An aspartate on a helix of the chaperone modulator CbpM, from Alteromonadales, sat at the heart of the site this antibody Fv was designed against. Around it lay more acidic side chains, a loop carrying a tryptophan, and a small hydrophobic patch on another helix.

The target sequence: MSETLLIISFEELCHIEQLSKDMIIEVIDYGIAEPVSGDNTRNWVFDTNSVRWVKKAITLYSQLELDWIAVAMIVELLKQKEKLTEENENLQRRLMRF

The starting antibody: VH: QVQLQESGPGLVKPSETLSLTCTVSGFSLKFYSLHWVRQAPGKGLEWLGVIFAFGSTTYNTPFTSRLTISVDTSKNQFSLKLSSVTAADTAVYYCARRGHSAFDHWGQGTLVTVSS VL: EIVLTQSPDFQSVTPKEKVTITCRASQSVDKYLHWYQQKPDQSPKLLIKHASTLESGIPSRFSGSGSGTDFTLTINSLEAEDAATYYCQQSLDYPFTFGQGTKLEIK

Structure prediction before any mutation:
């Protein structure tokens, strides 16, 4: 993988696609996404994966007019589905070999 | 109806560990950041720390070596442990939930006295 | 850490008068400033969030204003039950901090 993990600051994230500062703070506070480092909002740093979940959460909130708890539940389910899909694919590969 | 309730011993001896539990109802604590705040008799409010929904913790600077906040989602509880207590740790301890950036719900508070 | 300084520390006020309490932050907290009311032997109660948004169930005589470093809590036409200690609190930076409190008494 060219796994150049793009690292972006909180301020830079607020400028991408005009994501609202308030919404990003809510996403973090409700545990929908987690910064990869930083002990304060001004020091928060995000990677590609955490940005993906921030964007997904804000999209759900805005386009479906959901409250943040509903968004948190949906994102939790999406993360679980992604994890279970990966586990299923790994198990199927093992059964086909052994 | 959202409720938070602190419980634990009201008296703790110096140098021992203060241990408190906050039991919640009316909301799922796994989706909220959960906080501890204390108030010494006749004094103001002092924020102690948080446990985020994703499990990370952040503690106020004076407490980083002595404070542990943990959560048990299956029991709807989160806890505070403060080691090596002194008389300066005598206070009313509150648990609080954060909603929309503010502490929208608080427990009733429990007084902990540190005394021989 | 961000220090919040309230003014005044104490105020004795006649019922029906307008009361103003200020909170000054040592650095900008944007709009992430909240106000709480605490009556004797009770837990704090959220009044105002995000500087100016009234919490549900709070009487409309309470209002808040400000952003950045200077914030004001206003009580229009003070009632007897408003005798309490008032705290501002910032939630922009960890550690979260409270002002030292403003005690209001009714004459």
């Amino acid at each position: 993988m060219s796994e150049t993990l793009l690292i972006i600051s909180f301020e830079e994230l607020c400028h991408i696609e005009q994501l609202s500062k308030d919404m990003i703070i809510e996403v973090i506070d409700y545990g929908i996404a987690e910064p990869v480092s930083g002990d304060n909002t001004r020091n928060w740093v995000f990677d590609t994966n955490s940005v993906r979940w921030v964007k997904k959460a804000i999209t759900l909130y805005s386009q479906l007019e959901l409250d943040w708890i509903a968004v948190a539940m949906i994102v939790e389910l999406l993360k679980q589905k992604e994890k279970l899909t990966e586990e299923n694919e790994n198990l199927q590969r093992r059964l086909m070999r052994f | 109806q959202v409720q938070l309730q602190e419980s634990g011993p009201g008296l703790v001896k110096p140098s021992e560990t203060l241990s408190l539990t906050c039991t919640v109802s009316g909301f799922s604590l796994k989706f909220y950041s959960l906080h501890w705040v204390r108030q010494a008799p006749g004094k103001g409010l002092e924020w102690l720390g948080v446990i985020f929904a994703f499990g990370s913790t952040t503690y106020n600077t004076p407490f980083t070596s002595r404070l542990t906040i943990s959560v048990d989602t299956s029991k709807n509880q989160f806890s505070l442990k403060l080691s090596s207590v002194t008389a300066a740790d005598t206070a009313v301890y509150y648990c609080a939930r954060r909603g929309h950036s503010a502490f929208d719900h608080w427990g009733q508070g429990t007084l902990v006295t540190v005394s021989s | 850490e961000i220090v919040l300084t309230q003014s005044p520390d104490f105020q004795s006020v006649t019922p029906k008068e307008k009361v103003t309490i200020t909170c000054r932050a040592s650095q900008s907290v944007d709009k992430y400033l909240h106000w709480y009311q605490q009556k004797p032997d009770q837990s704090p109660k959220l009044l105002i969030k995000h500087a100016s948004t009234l919490e549900s169930g709070i009487p409309s005589r309470f209002s808040g204003s400000g952003s950045g470093t200077d914030f004001t809590l206003t009580i229009n036409s003070l009632e007897a039950e408003d005798a309490a200690t008032y705290y501002c609190q910032q939630s922009l930076d960890y550690p979260f901090t409270f002002g030292q409190g403003t005690k209001l008494e009714i004459k």

Residues are numbered sequentially along each chain, not by an antibody scheme. Antibody residues are marked heavy or light, and all others belong to the target.

That aspartate, Asp29, began in a salt bridge with heavy Arg98 and a hydrogen bond with heavy Ser33. Heavy Phe31 and heavy Tyr32 covered the hydrophobic patch, CDR-H2 met Glu34, and the light chain reached Asp22 and Thr41. Each variant was built on the best design so far, the incumbent, and compared with it. All structures and binding changes here came from a model's predictions, and none was measured.

## Variant 1: A histidine and two tryptophans

Heavy A53H, light D30W and light D93W together sent computed binding sharply down. Light Asp93 in CDR-L3 had hydrogen-bonded to Thr41, while heavy Ala53 only grazed Tyr30 and Gly31 and light Asp30 had no lasting partner. Trading a small polar group for a bulky ring may have cost that bond, but the model could not place the variant reliably enough to tell.

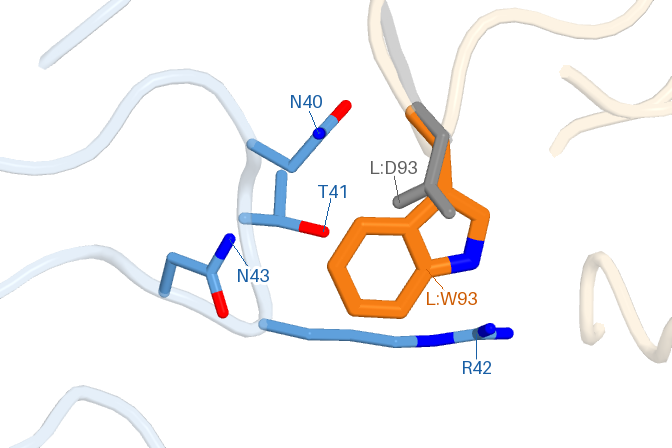
Light D93W laid onto the earlier pose near Asn40, Thr41 and Arg42, with the old side chain gray, the new one orange and target residues blue. In every panel, a dashed line is a polar contact in that particular model; a bond that most other predictions lack is treated as absent in the text.

## Variant 2: Moving tyrosines around

With heavy Y32F, heavy R98Y and light Y94N, the antibody was predicted to bind far more weakly. Heavy Tyr32 had rested against Tyr30 and Ile69, and light Tyr94 had brushed Asn40 and Trp44. No dependable pose emerged. A neutral tyrosine cannot reproduce the salt bridge from heavy Arg98 to Asp29, which was one plausible contributor.

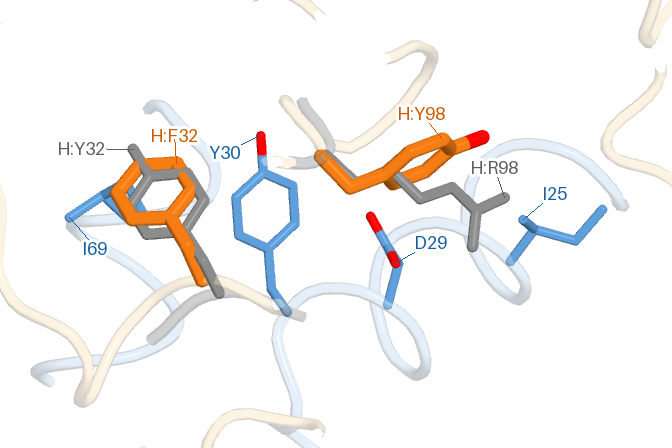
Heavy R98Y and Y32F, overlaid on the earlier pose beside Ile25, Asp29, Tyr30 and Ile69.

## Variant 3: Methionine, glycine and serine

The combination of heavy F31M, heavy S56G and light K31S was predicted to diminish binding greatly. It removed the ring that lay on Ala72 and Met73 and the hydroxyl that bonded to Glu34; light Lys31 had made no consistent contact. The new arrangement was uncertain, though a flexible methionine and a glycine may have left the heavy loops less well shaped for the site.

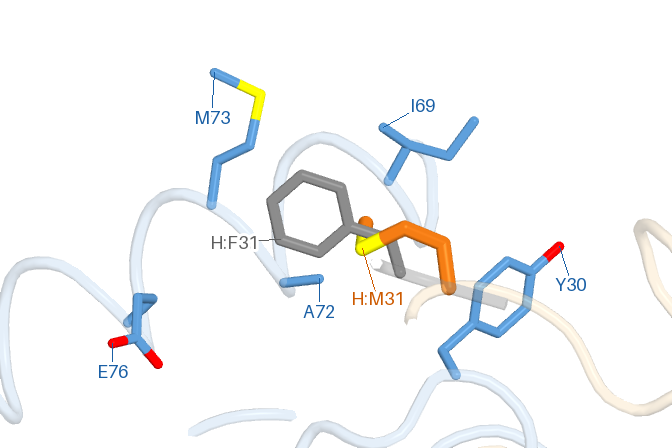
Heavy F31M among Tyr30, Ile69, Ala72, Met73 and Glu76.

## Variant 4: Two light-chain aspartates

Light D30W and light D93A brought computed binding steeply down, and the complex could not be modelled with confidence. Alanine is small, so excess bulk at light position 93 could not explain both this result and variant 1. Losing the hydrogen bond to Thr41 would fit both, but so would a penalty from the tryptophan they shared at light position 30.

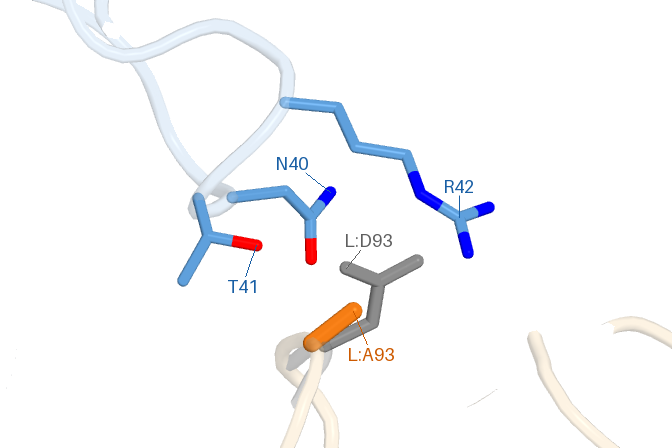
Light D93A, placed on the earlier pose with Asn40, Thr41 and Arg42.

## Variant 5: Arginine, lysine and histidine

Heavy S33R, heavy F54K and light K31H were predicted to boost binding, and this variant became the incumbent. The antibody shifted on the target. Heavy Arg33 in CDR-H1 hydrogen-bonded to the backbone of Asp29, and light His31 in CDR-L1 found a hydrogen bond to Asp22 that the lysine had lacked.

In CDR-H2, heavy Phe54 had lain across Ile28, Gly31 and Glu34. Its replacement leaned on Glu34 and formed a backbone hydrogen bond with it, as did neighbouring heavy Ala53. More positive charge in the heavy loops may have suited this acidic surface, although neither new side chain formed a salt bridge and no substitution could be credited alone.

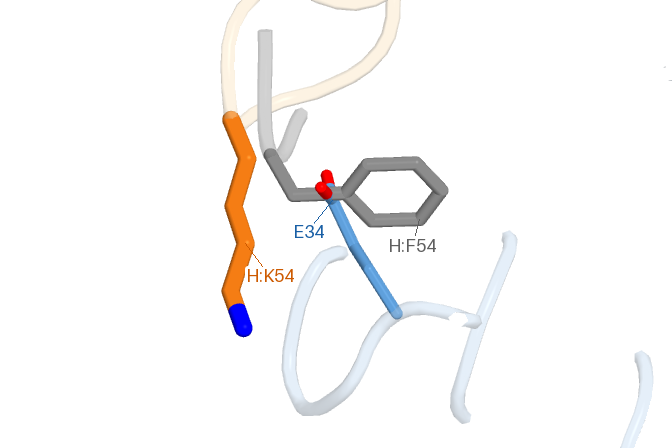
Heavy F54K beside Glu34, with the old antibody laid onto the new pose.

## Variant 6: Smaller side chains in CDR-H3

After heavy R98S and heavy S101A, computed binding went down. Heavy Ser98 made no lasting contact where arginine had paired with Asp29, while heavy position 101 stayed at the fringe of the interface. Heavy Arg33 settled against Asp29, but the backbone bonds from CDR-H2 to Glu34 disappeared. The missing salt bridge seemed the likeliest source of the loss.

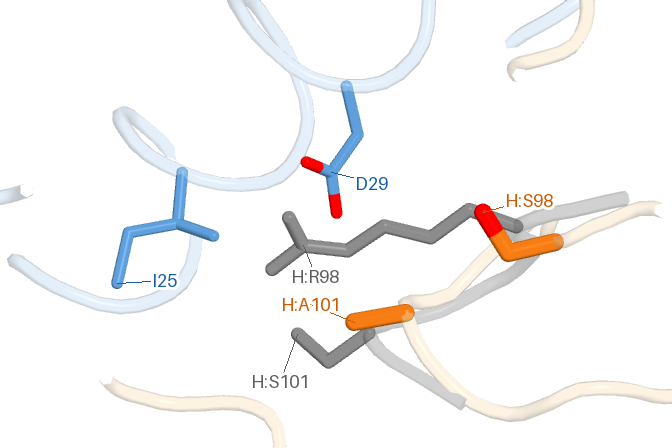
Heavy R98S and S101A next to Ile25 and Asp29.

## Variant 7: Basic residues in both chains

Heavy R98K with light Y32R left computed binding about the same, so the incumbent stayed. Lysine preserved the salt bridge to Asp29. Light Tyr32 had touched Lys21 and Ile25 and bonded to Asp22; in a shifted pose, its arginine replacement formed salt bridges with Asp22, Glu26 and Asp29.

Meanwhile, light Asp30 lost a salt bridge to Lys21 and light His31 lost its bond to Asp22. Gains and losses may have cancelled, especially as charged groups must shed water before they can pair.

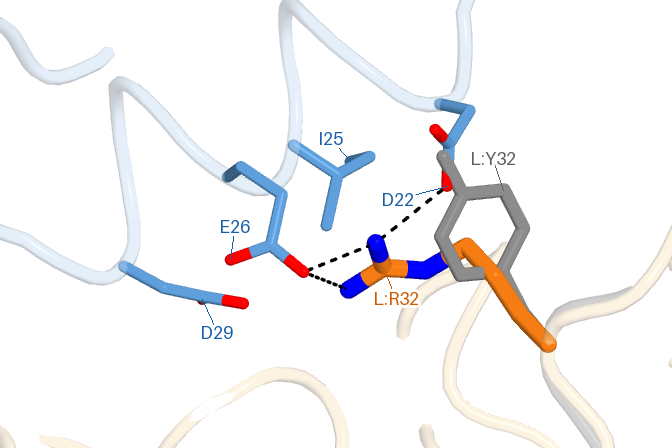
Light Y32R with Asp22, Ile25, Glu26 and Asp29, the old antibody overlaid on the new pose.

## Variant 8: Changes across three loops

Carrying heavy F52N, light H31Y and light D93I, this variant was predicted to bind much more weakly. Heavy Phe52 had only skimmed Glu34, but the light-chain substitutions replaced the hydrogen-bond partners of Asp22 and Thr41. Isoleucine has no polar group to offer Thr41, which fit the earlier results at that position, though no trustworthy pose was available to confirm it.

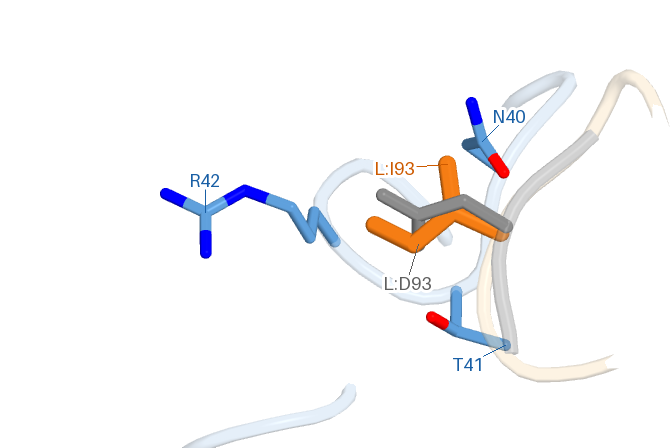
Light D93I, superimposed on the earlier pose near Asn40, Thr41 and Arg42.

## Variant 9: A proline in CDR-H1

Heavy F31P and heavy A53S drove computed binding far down and left the antibody's placement unresolved. Proline restricts the backbone and probably could not cover Ala72 and Met73 as phenylalanine had. The serine might also have disturbed the backbone bond between heavy position 53 and Glu34.

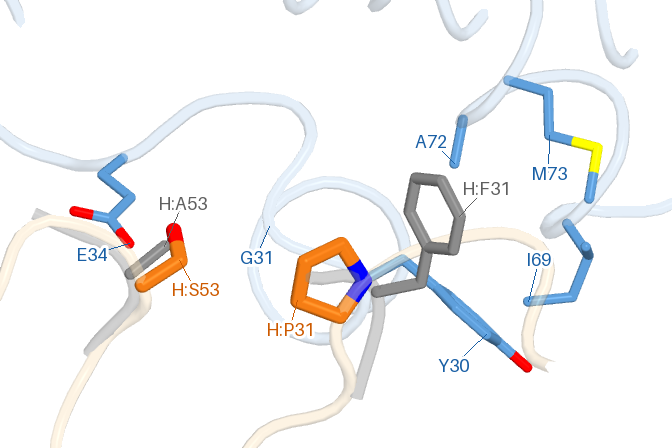
Heavy F31P and A53S on the earlier pose, with Tyr30, Glu34, Ala72 and Met73.

## Variant 10: Both CDR3 loops

Pairing heavy R98K with light F96L gave a design predicted to bind more tightly, and it took over as incumbent. Lysine kept the packing and salt bridge at Asp29, while light position 96 had no steady hold on the target before or after.

The differences lay elsewhere. Heavy Lys30 gained a salt bridge to Glu76, heavy Phe52 reached Ile28, and heavy Arg33 traded its hydrogen bond for packing against Asp29. Links from heavy His100 to Glu26 and light Asp30 to Lys21 were lost. The loops may have settled more favorably, but these contacts did not clearly explain the gain.

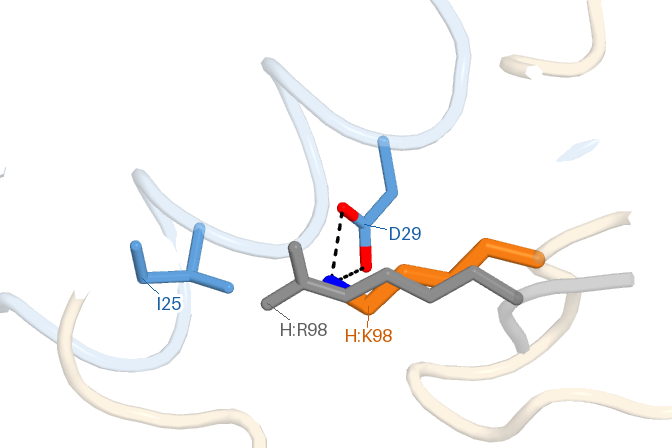
Heavy R98K alongside Ile25 and Asp29.

## Variant 11: Branched side chains

Heavy R33I and heavy H100V were predicted to diminish binding severely, with no reliable structure to inspect. Heavy Arg33 had lain against Asp29, and heavy His100 in CDR-H3 had hydrogen-bonded to Tyr30 through side chain and backbone. Short, branched hydrocarbons were plausibly a poor match for these polar partners.

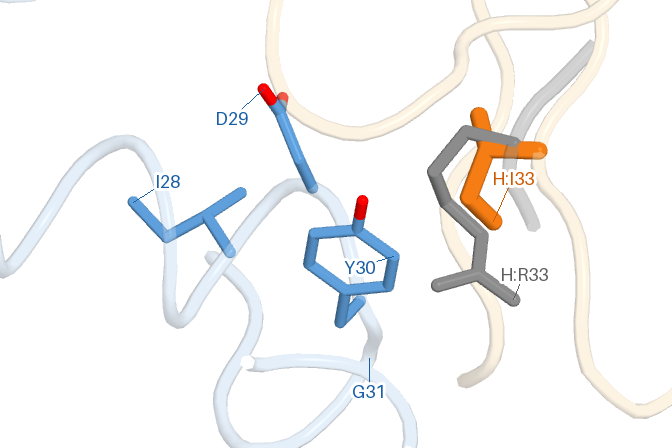
Heavy R33I, laid onto the earlier pose by Ile28, Asp29, Tyr30 and Gly31.

## Variant 12: CDR-H2 and CDR-L3

With heavy K54R and light Y94K, computed binding went down a long way. The pose moved, and heavy Arg54 exchanged the lysine's packing and backbone bond at Glu34 for a salt bridge, while coming close to the like charge of Lys79.

Light Tyr94 had by now nestled against Asn40 and Trp44, with backbone hydrogen bonds to Thr41; lysine merely brushed Asp39 and Asn40. Heavy Phe52 also let go of Ile28 and Glu34. The new salt bridge apparently could not make up for so much lost fit.

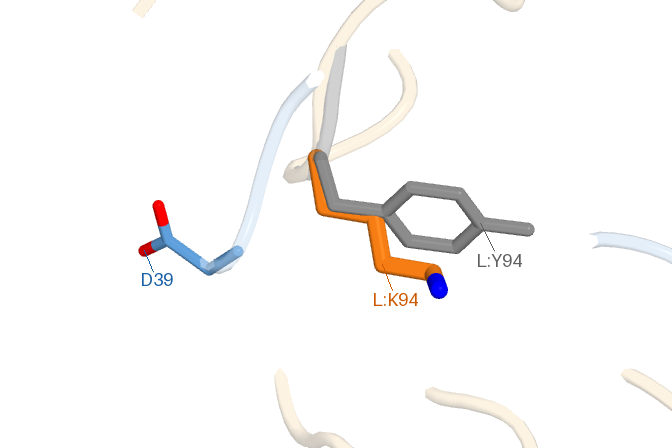
Light Y94K near Asp39, with the old antibody superimposed on the new pose.

## Variant 13: Within CDR-L3

Light L92M plus light Y94R was predicted to bind far more weakly, and the model found no convincing pose. Light Leu92 had rested on Lys21 and Asp22, so its replacement may have mattered. Still, asparagine, lysine and arginine at light position 94 had now all accompanied large losses, suggesting that the surface around Trp44 preferred an aromatic ring.

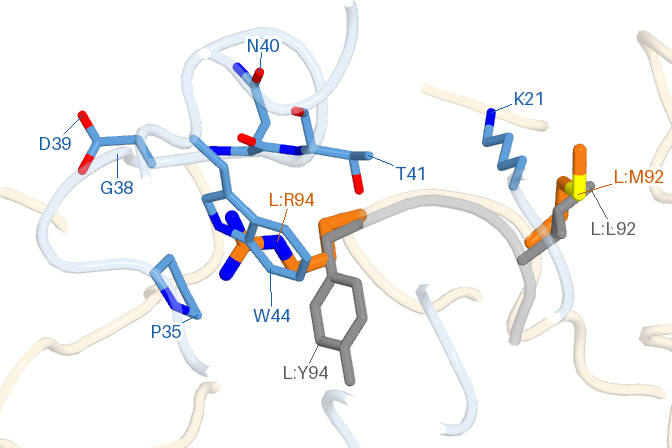
Light L92M and Y94R on the earlier pose, with Lys21, Asp39, Asn40, Thr41 and Trp44.

## Variant 14: A serine and a methionine

Heavy T58S and light D30M sent computed binding up, and both were carried forward in the new incumbent. Serine kept the threonine's hydrogen bonds to Trp44 and the Gly38 backbone, along with its packing against Asp39. Light Asp30 had sat near the similarly negative Asp22, whereas neutral methionine lay against that residue, plausibly relieving a repulsion.

Heavy Tyr59 and the framework residue heavy Thr64 also picked up contacts with Asp39, although heavy Phe52 left Trp44 and heavy His100 lost its side-chain bond to Tyr30. Either substitution could have contributed.

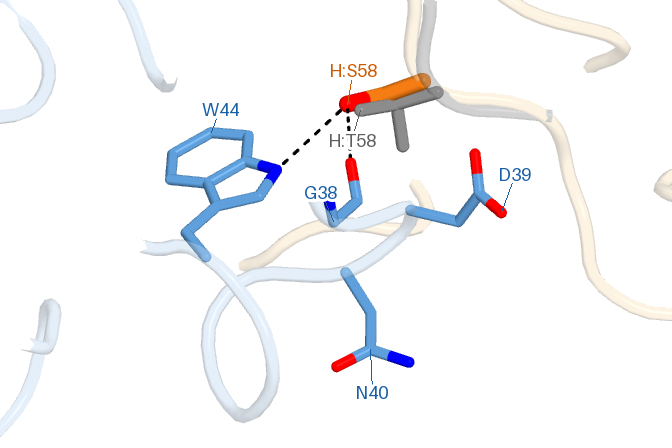
Heavy T58S among Gly38, Asp39, Asn40 and Trp44.

## Variant 15: A tyrosine and an arginine

Together, heavy F52Y and heavy K98R were predicted to diminish binding sharply. Heavy Phe52 had fitted against Ile28, Glu34 and Pro35, but the pose shifted and tyrosine held no stable contact. Nearby CDR-H2 hydrogen bonds to Glu34 and Pro35 went too. Arginine still paired with Asp29, as in earlier incumbents, so suspicion fell on the added hydroxyl, which may not have fitted this largely nonpolar spot.

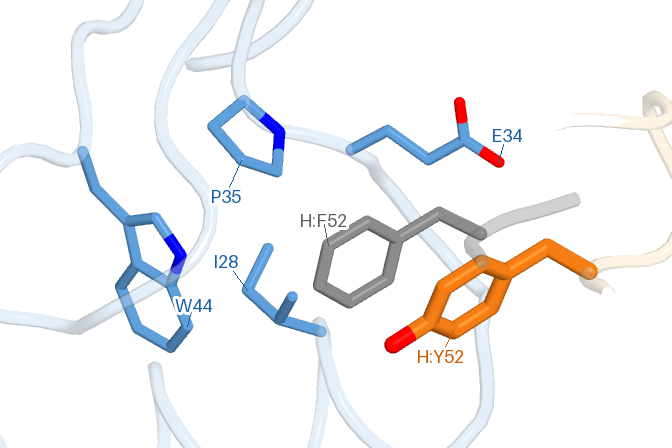
Heavy F52Y with Ile28, Glu34, Pro35 and Trp44.

## Variant 16: A valine and a proline

Heavy F31V and heavy S58P took computed binding steeply down. Valine failed to reach Ala72 and Met73, and proline, lacking serine's hydroxyl, only grazed Gly38, Asp39 and Trp44. Heavy Arg33 gained a salt bridge to Glu34, but heavy Lys54 lost its hold there. Weakening both the hydrophobic contact and the loop contact probably outweighed what was gained.

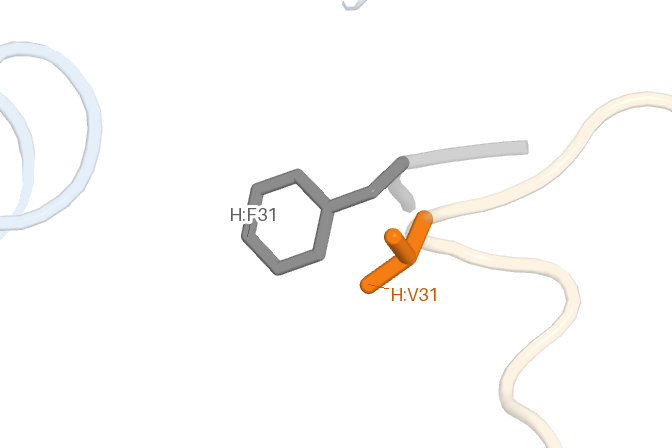
Heavy F31V with the old antibody laid onto the new pose and no target residue close enough to draw.

## Variant 17: Two starting residues revisited

Reverting with heavy R33S and heavy K98R left computed binding essentially unchanged, and the incumbent was kept. Serine hydrogen-bonded to Asp29 where heavy Arg33 had leaned on it, and heavy Arg98 maintained the salt bridge. The aspartate seemed about equally well served by either pair, a reminder that substitutions arriving in improved variants need not be essential.

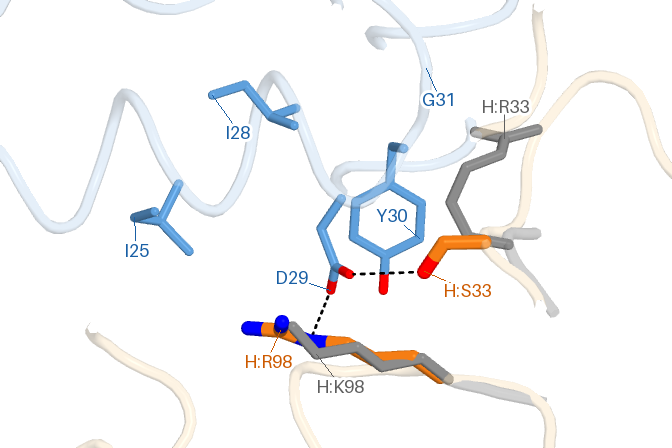
Heavy R33S and K98R around Ile25, Ile28, Asp29 and Tyr30.

## What the predictions favored

The best design was variant 14, predicted to bind far more tightly than the start, with a confidently modelled interface. It carried heavy S33R, F54K, T58S and R98K, and light D30M, K31H and F96L.

Its sequence: VH: QVQLQESGPGLVKPSETLSLTCTVSGFSLKFYRLHWVRQAPGKGLEWLGVIFAKGSTSYNTPFTSRLTISVDTSKNQFSLKLSSVTAADTAVYYCARKGHSAFDHWGQGTLVTVSS VL: EIVLTQSPDFQSVTPKEKVTITCRASQSVMHYLHWYQQKPDQSPKLLIKHASTLESGIPSRFSGSGSGTDFTLTINSLEAEDAATYYCQQSLDYPLTFGQGTKLEIK

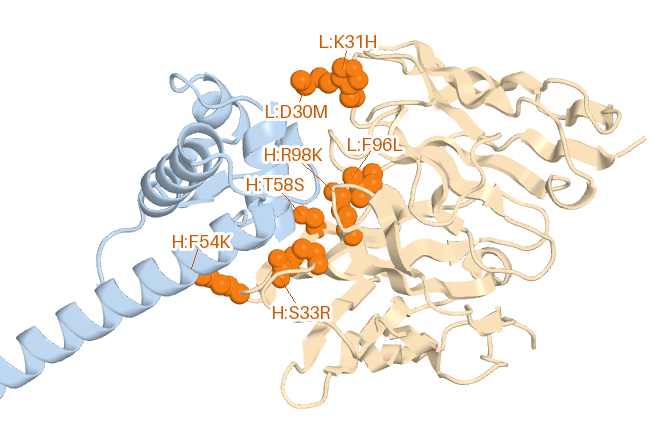
The whole final complex, with the target pale blue, the antibody pale orange and side chains that differ from the start as orange spheres.

Because substitutions always came in groups, the preferences at single positions remained inferences. At the centre, the predictions favored lysine or arginine at heavy 98 to pair with Asp29, supported by arginine or serine at heavy 33. Around it they favored aromatic rings: heavy Phe31 on Ala72 and Met73, heavy Phe52 on Ile28 and Pro35, and light Tyr94 against Asn40 and Trp44.

Polar contacts completed the interface. The favored design had a CDR-H2 backbone positioned to bond with Glu34, a small hydroxyl side chain at heavy 58 for Gly38 and Trp44, and light Asp93 for Thr41 and Lys21. Beside Asp22, it had neutral, flexible methionine at light 30.

The predictions argued against replacing those rings, even with tyrosine at heavy 52, against nonpolar residues at light 93, and against proline at heavy 31 or 58. Acidic as this site was, extra salt bridges did not reliably raise computed binding when they came at the expense of existing packing and hydrogen bonds.